Sequence swaps in a minibinder against a DUF2493 domain-containing protein

The target is a DUF2493 domain-containing protein: MKLGIVGSRRRHSFEDGELIKKKILELKPSMIISGGCYLGADKFAEDFARELGIPITIFYPKLREGKKYTQEEIREAMYERNRQIAYESDHLIALVVPDRKGGTENTIGYFKRHGMGEDDLEIL

The starting minibinder has 85 residues: MVRVRFDGDTYFFDFNDDDDVELFEIFLRDIQGFRNTPLIATFIPGSYSEDEQDEIRDEIFDFTDRYGFTNVTVRTQEEDEEEEQ

Here is the predicted structure of the unmutated complex.
């Protein structure tokens, strides 16, 4: 089972990390899917994958280094990266914030459209 | 909102929006060849509390330091207007 882990960078406390670790230990995934953000759920996913010896696949926006892009082009690449996470994940854990804004919500939207059951998405 | 002026262009980022923060980091990677060119970030009035401004200032400096930028200013709109006069 491939476990997608996404979340707002505004959720990065020790307690938030323990929630993610608990879910990884409960679900026992064969692979973790992450978006590569430096803070929050993505960082927890990388740290715990390394700690627990679980393979991780990280999706980055496809942008050539050294090439200048418009903000719209960058945002489109970010949304495609989010779609890749949702498509590869069999189960999705989302660490959200009360205002329900940002890329985590975009990924949740793609996951729901992917046709997964309601038990496959956990919002924390 | 933070207004960023760089190399004659103007950009806007909302640091309460995780998409805009990731976009800011990618923007810095795209322009890292110009690390010595002045980058001026200005808080738009009413966008953030003083505590939020302190956190955002720290984030901006963390990002710009990571990519080696040497000429970064973060200021309020009031400070920005004084320098233009």
């Amino acid at each position: 089972m491939k476990l997608g882990i996404v979340g707002s960078r505004r959720r990065h406390s020790f307690e938030d990390g323990e929630l993610i670790k608990k879910k990884i230990l409960e679900l026992k995934p064969s692979m973790i899917i992450s978006g590569g953000c430096y803070l929050g759920a993505d960082k927890f996913a990388e740290d715990f994958a390394r700690e627990l010896g679980i393979p991780i696949t990280i999706f980055y926006p496809k942008l050539r280094e050294g090439k200048k892009y418009t903000q719209e082009e960058i945002r489109e690449a970010m949304y495609e990266r989010n779609r890749q996470i949702a498509y590869e994940s069999d189960h999705l854990i989302a660490l959200v914030v009360p205002d329900r804004k940002g890329g985590t919500e975009n990924t949740i939207g793609y996951f729901k459209r992917h046709g997964m059951g309601e038990d496959d998405l956990e919002i924390l | 909102m933070v207004r960023v002026r760089f190399d004659g262009d103007t950009y806007f980022f909302d640091f309460n929006d995780d998409d805009d923060v990731e976009l800011f980091e990618i923007f810095l990677r795209d322009i890292q060849g110009f690390r010595n060119t002045p980058l001026i970030a200005t808080f738009i009035p009413g966008s953030y509390s003083e505590d939020e401004q302190d956190e955002i200032r720290d984030e901006i400096f963390d990002f710009t330091d990571r990519y080696g930028f040497t000429n970064v200013t973060v200021r309020t709109q009031e400070e920005d207007e004084e320098e233009e006069q």

None of these binders has been made or tested; every structure and binding outcome here is computed.

The first round is D19W, in the binder's first helix. The starting design has no reliable pose on the target, so D19 has no known partners. Would the swap tighten or loosen the grip? Loosen it, by prediction. W19 cannot be placed reliably either, so contacts offer no explanation. The starting design remains the template, the best design so far.

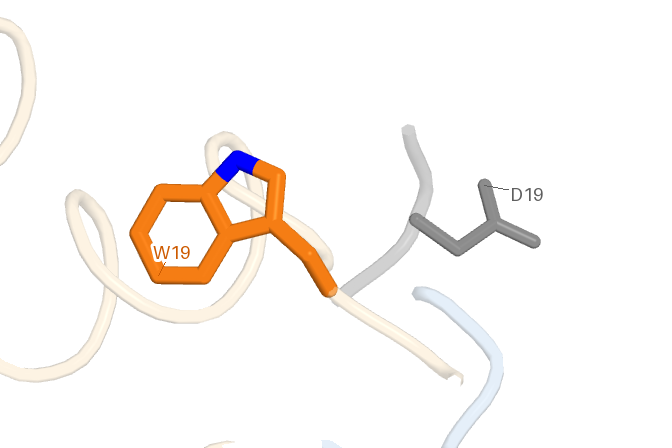
D19W, with the old binder overlaid on the new pose, the old side chain gray and the new orange; target residues, otherwise blue, are too distant to appear. Only one of the repeated predictions is pictured each time, with dashes for its possible hydrogen bonds; the text follows the consensus of the predictions, so the two can differ.

Is R66H, in the second helix and also without known partners, an upgrade over the template? Yes, it is a predicted upgrade, and becomes the new template. The binder now takes a definite pose, with H66 against the target's Y38. Contact between the two rings may help settle it.

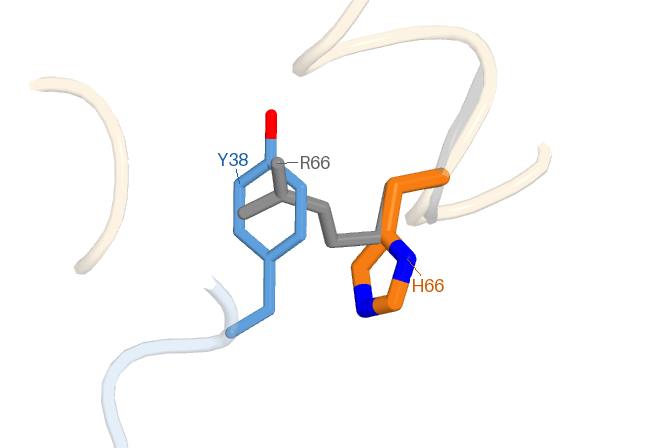
R66H beside target Y38, with the old binder overlaid on the new pose.

In the first helix, E22 forms a salt bridge with target R81 and touches C37 and M78, while I26 nestles against target P61, I74 and M78. Does E22W+I26Y weaken or strengthen the grip? It weakens the predicted grip greatly, and no reliable pose remains. Losing a charge pair and crowding a snug patch with large rings could both contribute.

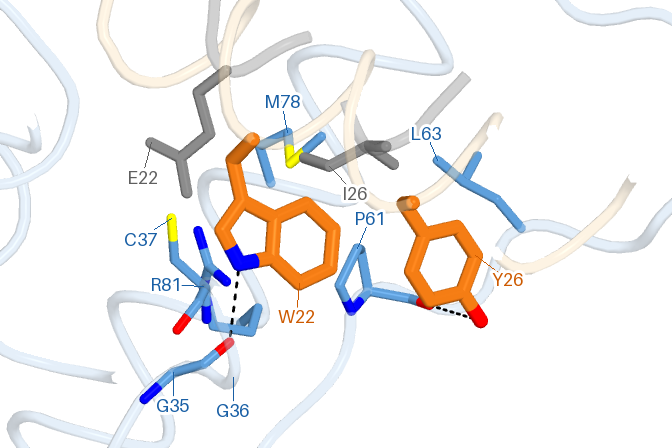
E22W+I26Y among target C37, P61, L63, M78 and R81.

The binder's loop residue D7 holds target K68 through a salt bridge and a backbone hydrogen bond, and first-helix D20 pairs with target R75. Is D7A+D20G expected to enhance or reduce affinity? Neither, so the template stays. Both positions lose steady contact, but binder D18 gains contacts with target S8 and R9, which may compensate.

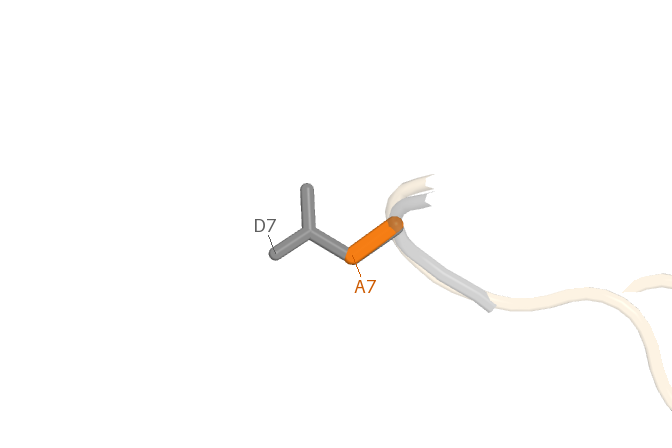
D7A, with the old binder overlaid on the new pose and no target residue near enough to draw.

Suppose the budget covers only variants that improve binding. Does V21S+R29T qualify, replacing first-helix residues that touch target R9 and Y60, respectively? It doesn't; predicted binding goes down. The pose becomes uncertain, perhaps because the smaller polar side chains cover less of the target.

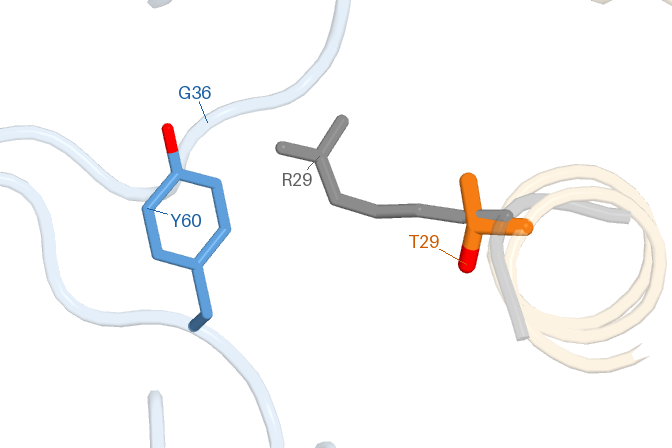
R29T near target G36 and Y60.

Would D7R+L23V tighten or loosen the grip? D7 is the loop partner of target K68, and first-helix L23 lies against target I74, R75 and M78. The prediction is a tighter grip, and both swaps enter the template. R7 has no steady partner, V23 keeps the leucine's neighbors, and binder D19 now reaches target Y79. The smaller valine may let the helix seat better, though neither swap is tried alone.

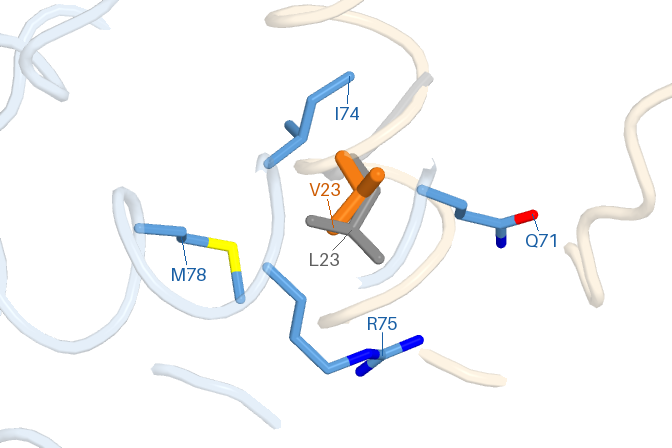
L23V beside target Q71, I74, R75 and M78.

Is D30V an upgrade, late in the first helix where the aspartate touches target L63? Yes, a large predicted upgrade, and it is carried forward. V30 contacts target L63 and Y69, and its backbone hydrogen-bonds to that of target G66. Elsewhere, binder Y11 meets target Q71 and binder D18 pairs with target R9. Removing a charge probably makes it easier to lie close against this target loop.

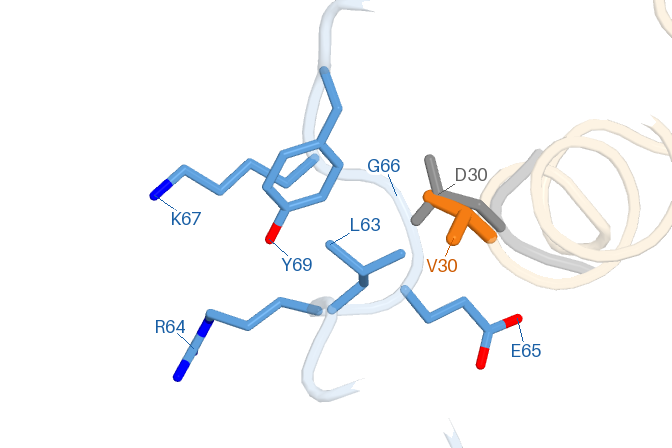
D30V against the target loop containing L63, E65, G66 and Y69.

First-helix D18 now has salt bridges to target R9 and R10. Does D18E weaken or strengthen the grip? Neither; the modelled grip is essentially unchanged, and the template keeps D18. The longer glutamate retains the bridge to R10 and trades the one to R9 for a hydrogen bond to target S8, apparently an even exchange.

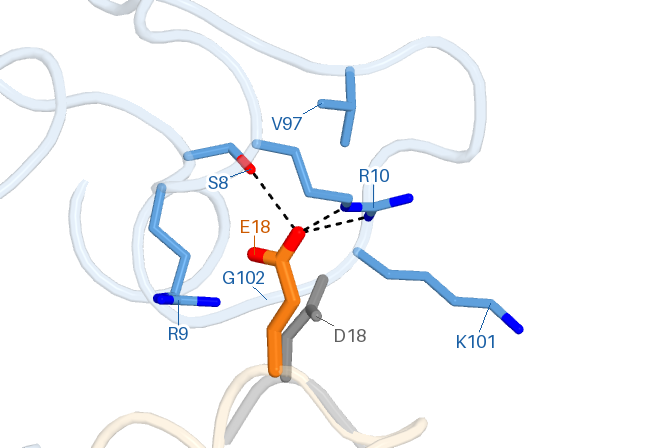
D18E near target S8, R9, R10 and K101.

Is T64S, at a second-helix position with no lasting target contact, expected to enhance or reduce affinity? It is expected to do neither. Serine finds no partner either, so the missing methyl group probably matters little.

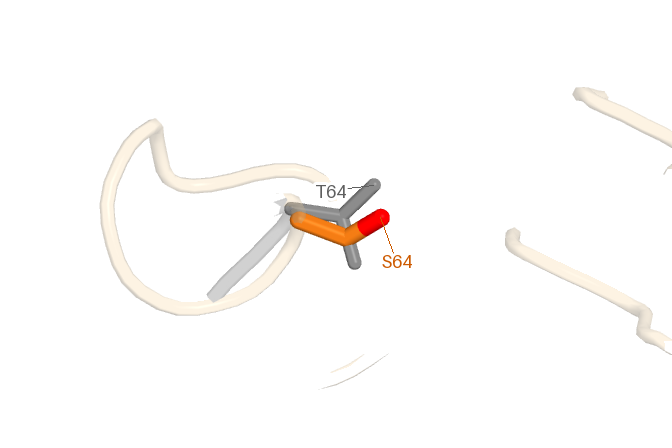
T64S, with no target residue near enough to draw.

Binder D20 pairs with target R75, while second-helix D62 only grazes target Y38. Does D20Q+D62F earn a place in a budget reserved for improvements? It doesn't; predicted binding is flat. F62 rests on target Y38 and L39, but Q20 merely brushes R75, and binder D19 also loses its bridge to that arginine. New packing may be offset by lost charge pairs.

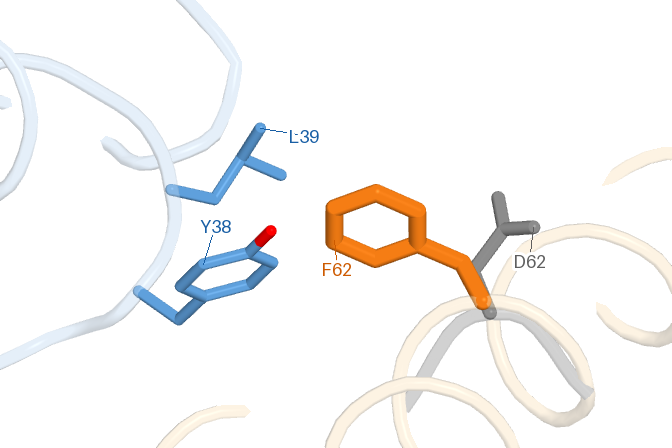
D62F beside target Y38 and L39.

Is D18E+F63M an upgrade, given that D18 bridges to target R9 and R10 and second-helix F63 leans on target Y38? Yes, it is a predicted upgrade, and the template takes both. E18 engages target S8, R9 and R10, M63 stays against Y38, and binder E25 gains a salt bridge to R9. Since D18E alone is neutral, the gain likely comes from the flexible methionine or from the combination.

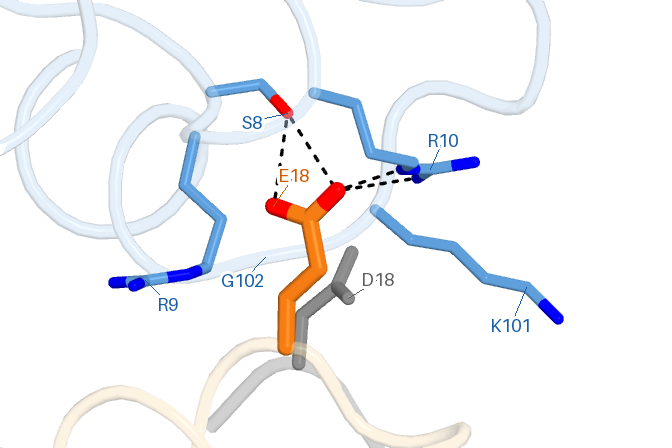
D18E among target S8, R9, R10, K101 and G102.

Binder D19 pairs with target R75, touches M78, and hydrogen-bonds to Y79 and the backbone of G103. Second-helix E59 pairs with target R9. Would D19S+E59L tighten or loosen the grip? Neither, the prediction suggests, and the template stands. S19 hydrogen-bonds to R75, while L59 scarcely reaches R9. New contacts from binder E18 to target S8, R9 and G102 may cushion the losses.

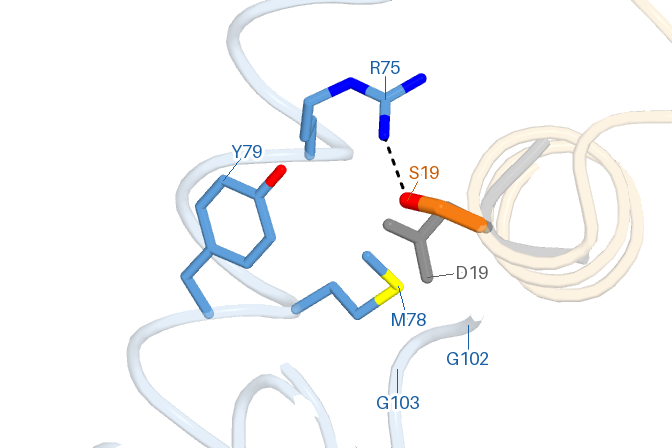
D19S near target R75, M78, Y79 and G103.

Is E59D, shortening the acid that pairs with target R9, an upgrade? No, it is predicted to be a sideways move. D59 only skims R9, and binder E25 loses its bridge there too, suggesting that both salt bridges are dispensable.

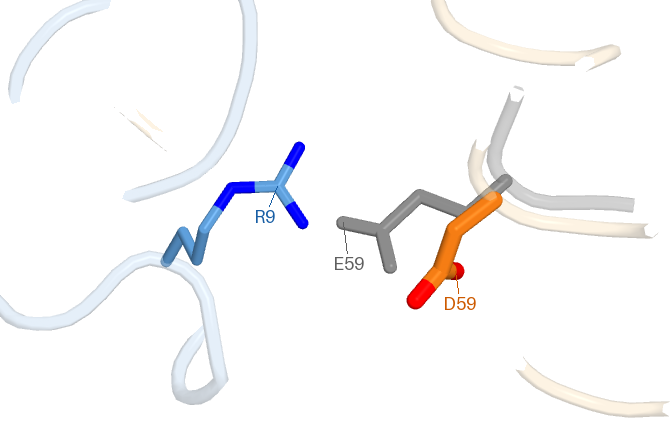
E59D beside target R9.

Does D19E+V21D weaken or strengthen the grip? D19 sits among target R75, M78, Y79 and G103, and V21 rests against target R9. The pair sharply weakens the computed grip. D21 gains a salt bridge to R9 and hydrogen bonds nearby, but E19 leaves its site to pair with target R10, close to the negative target D99. Binder R29 also ends up near the positive target R81. These like-charge encounters and the vacated site may outweigh the new bonds, though neither swap can be singled out.

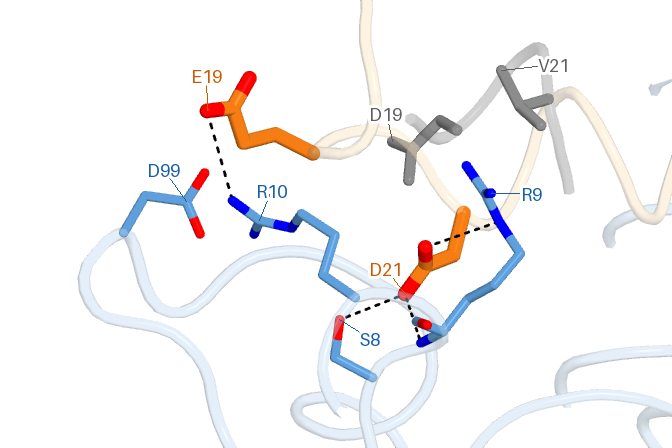
D19E+V21D near target S8, R9, R10 and D99, with the old binder overlaid on the new pose.

Binder V30 contacts target L63, G66 and Y69, and binder M63 touches target Y38. With funds only for improvements, does V30E+M63D qualify? It doesn't; modelled binding falls. D63 bonds to target R9 and Y38, but E30 keeps only its contact with L63. Returning an acid to position 30 plausibly loosens the hold on that loop, although M63D may share the blame.

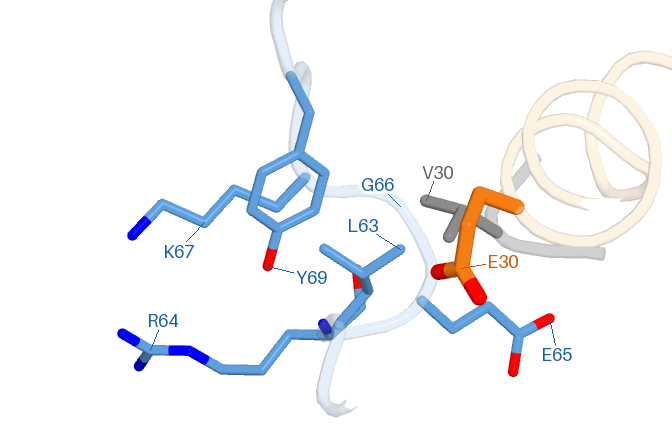
V30E beside target L63, E65, G66 and Y69.

Would F12I+V30N tighten or loosen the grip? F12, in the binder's second strand, makes a backbone hydrogen bond to target Q71, while V30 holds target L63, G66 and Y69. Neither, by prediction, so the template is unchanged. I12 preserves the backbone bond. N30 keeps G66 and Y69 and adds a hydrogen bond to the backbone of target K67, suggesting that being uncharged matters more here than being hydrophobic.

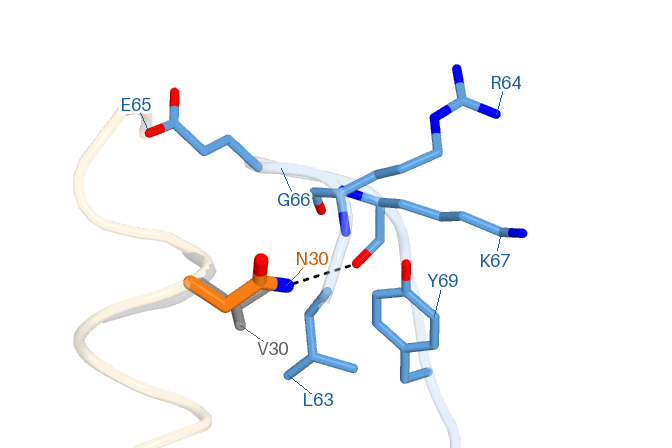
V30N beside target L63, G66, K67 and Y69.

The best design overall carries D7R+D18E+L23V+D30V+F63M+R66H and is predicted to bind far better than the start, with a confidently modelled interface: MVRVRFRGDTYFFDFNDEDDVEVFEIFLRVIQGFRNTPLIATFIPGSYSEDEQDEIRDEIFDMTDHYGFTNVTVRTQEEDEEEEQ

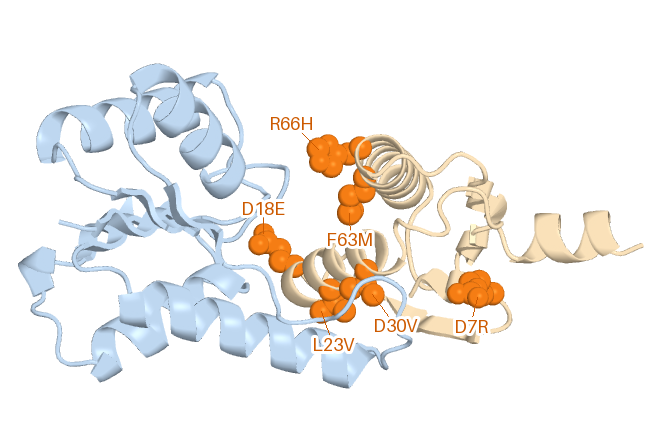
The final complex, with the target pale blue, the binder pale orange and side chains that differ from the start as orange spheres.

Against this target, the predictions favor an interface carried by the binder's first helix. Modest hydrophobic side chains, V23 and I26, cover target I74 and M78, while the acids E18, D19 and E22 meet target R10, R75 and R81, respectively. The clearest preference is for an uncharged residue at binder position 30, valine or asparagine, that reaches target Y69 and allows the backbone bond to G66. On the second helix, the predictions favor M63 and H66 against target Y38.

They disfavor an acid at binder position 30, tryptophan at 19, large rings at 22 and 26 together, and small polar residues at 21 and 29 together. Salt bridges alone are a poor guide: those at binder positions 7, 20 and 59 appear expendable, and D19E+V21D forms new ones while predicted binding drops steeply.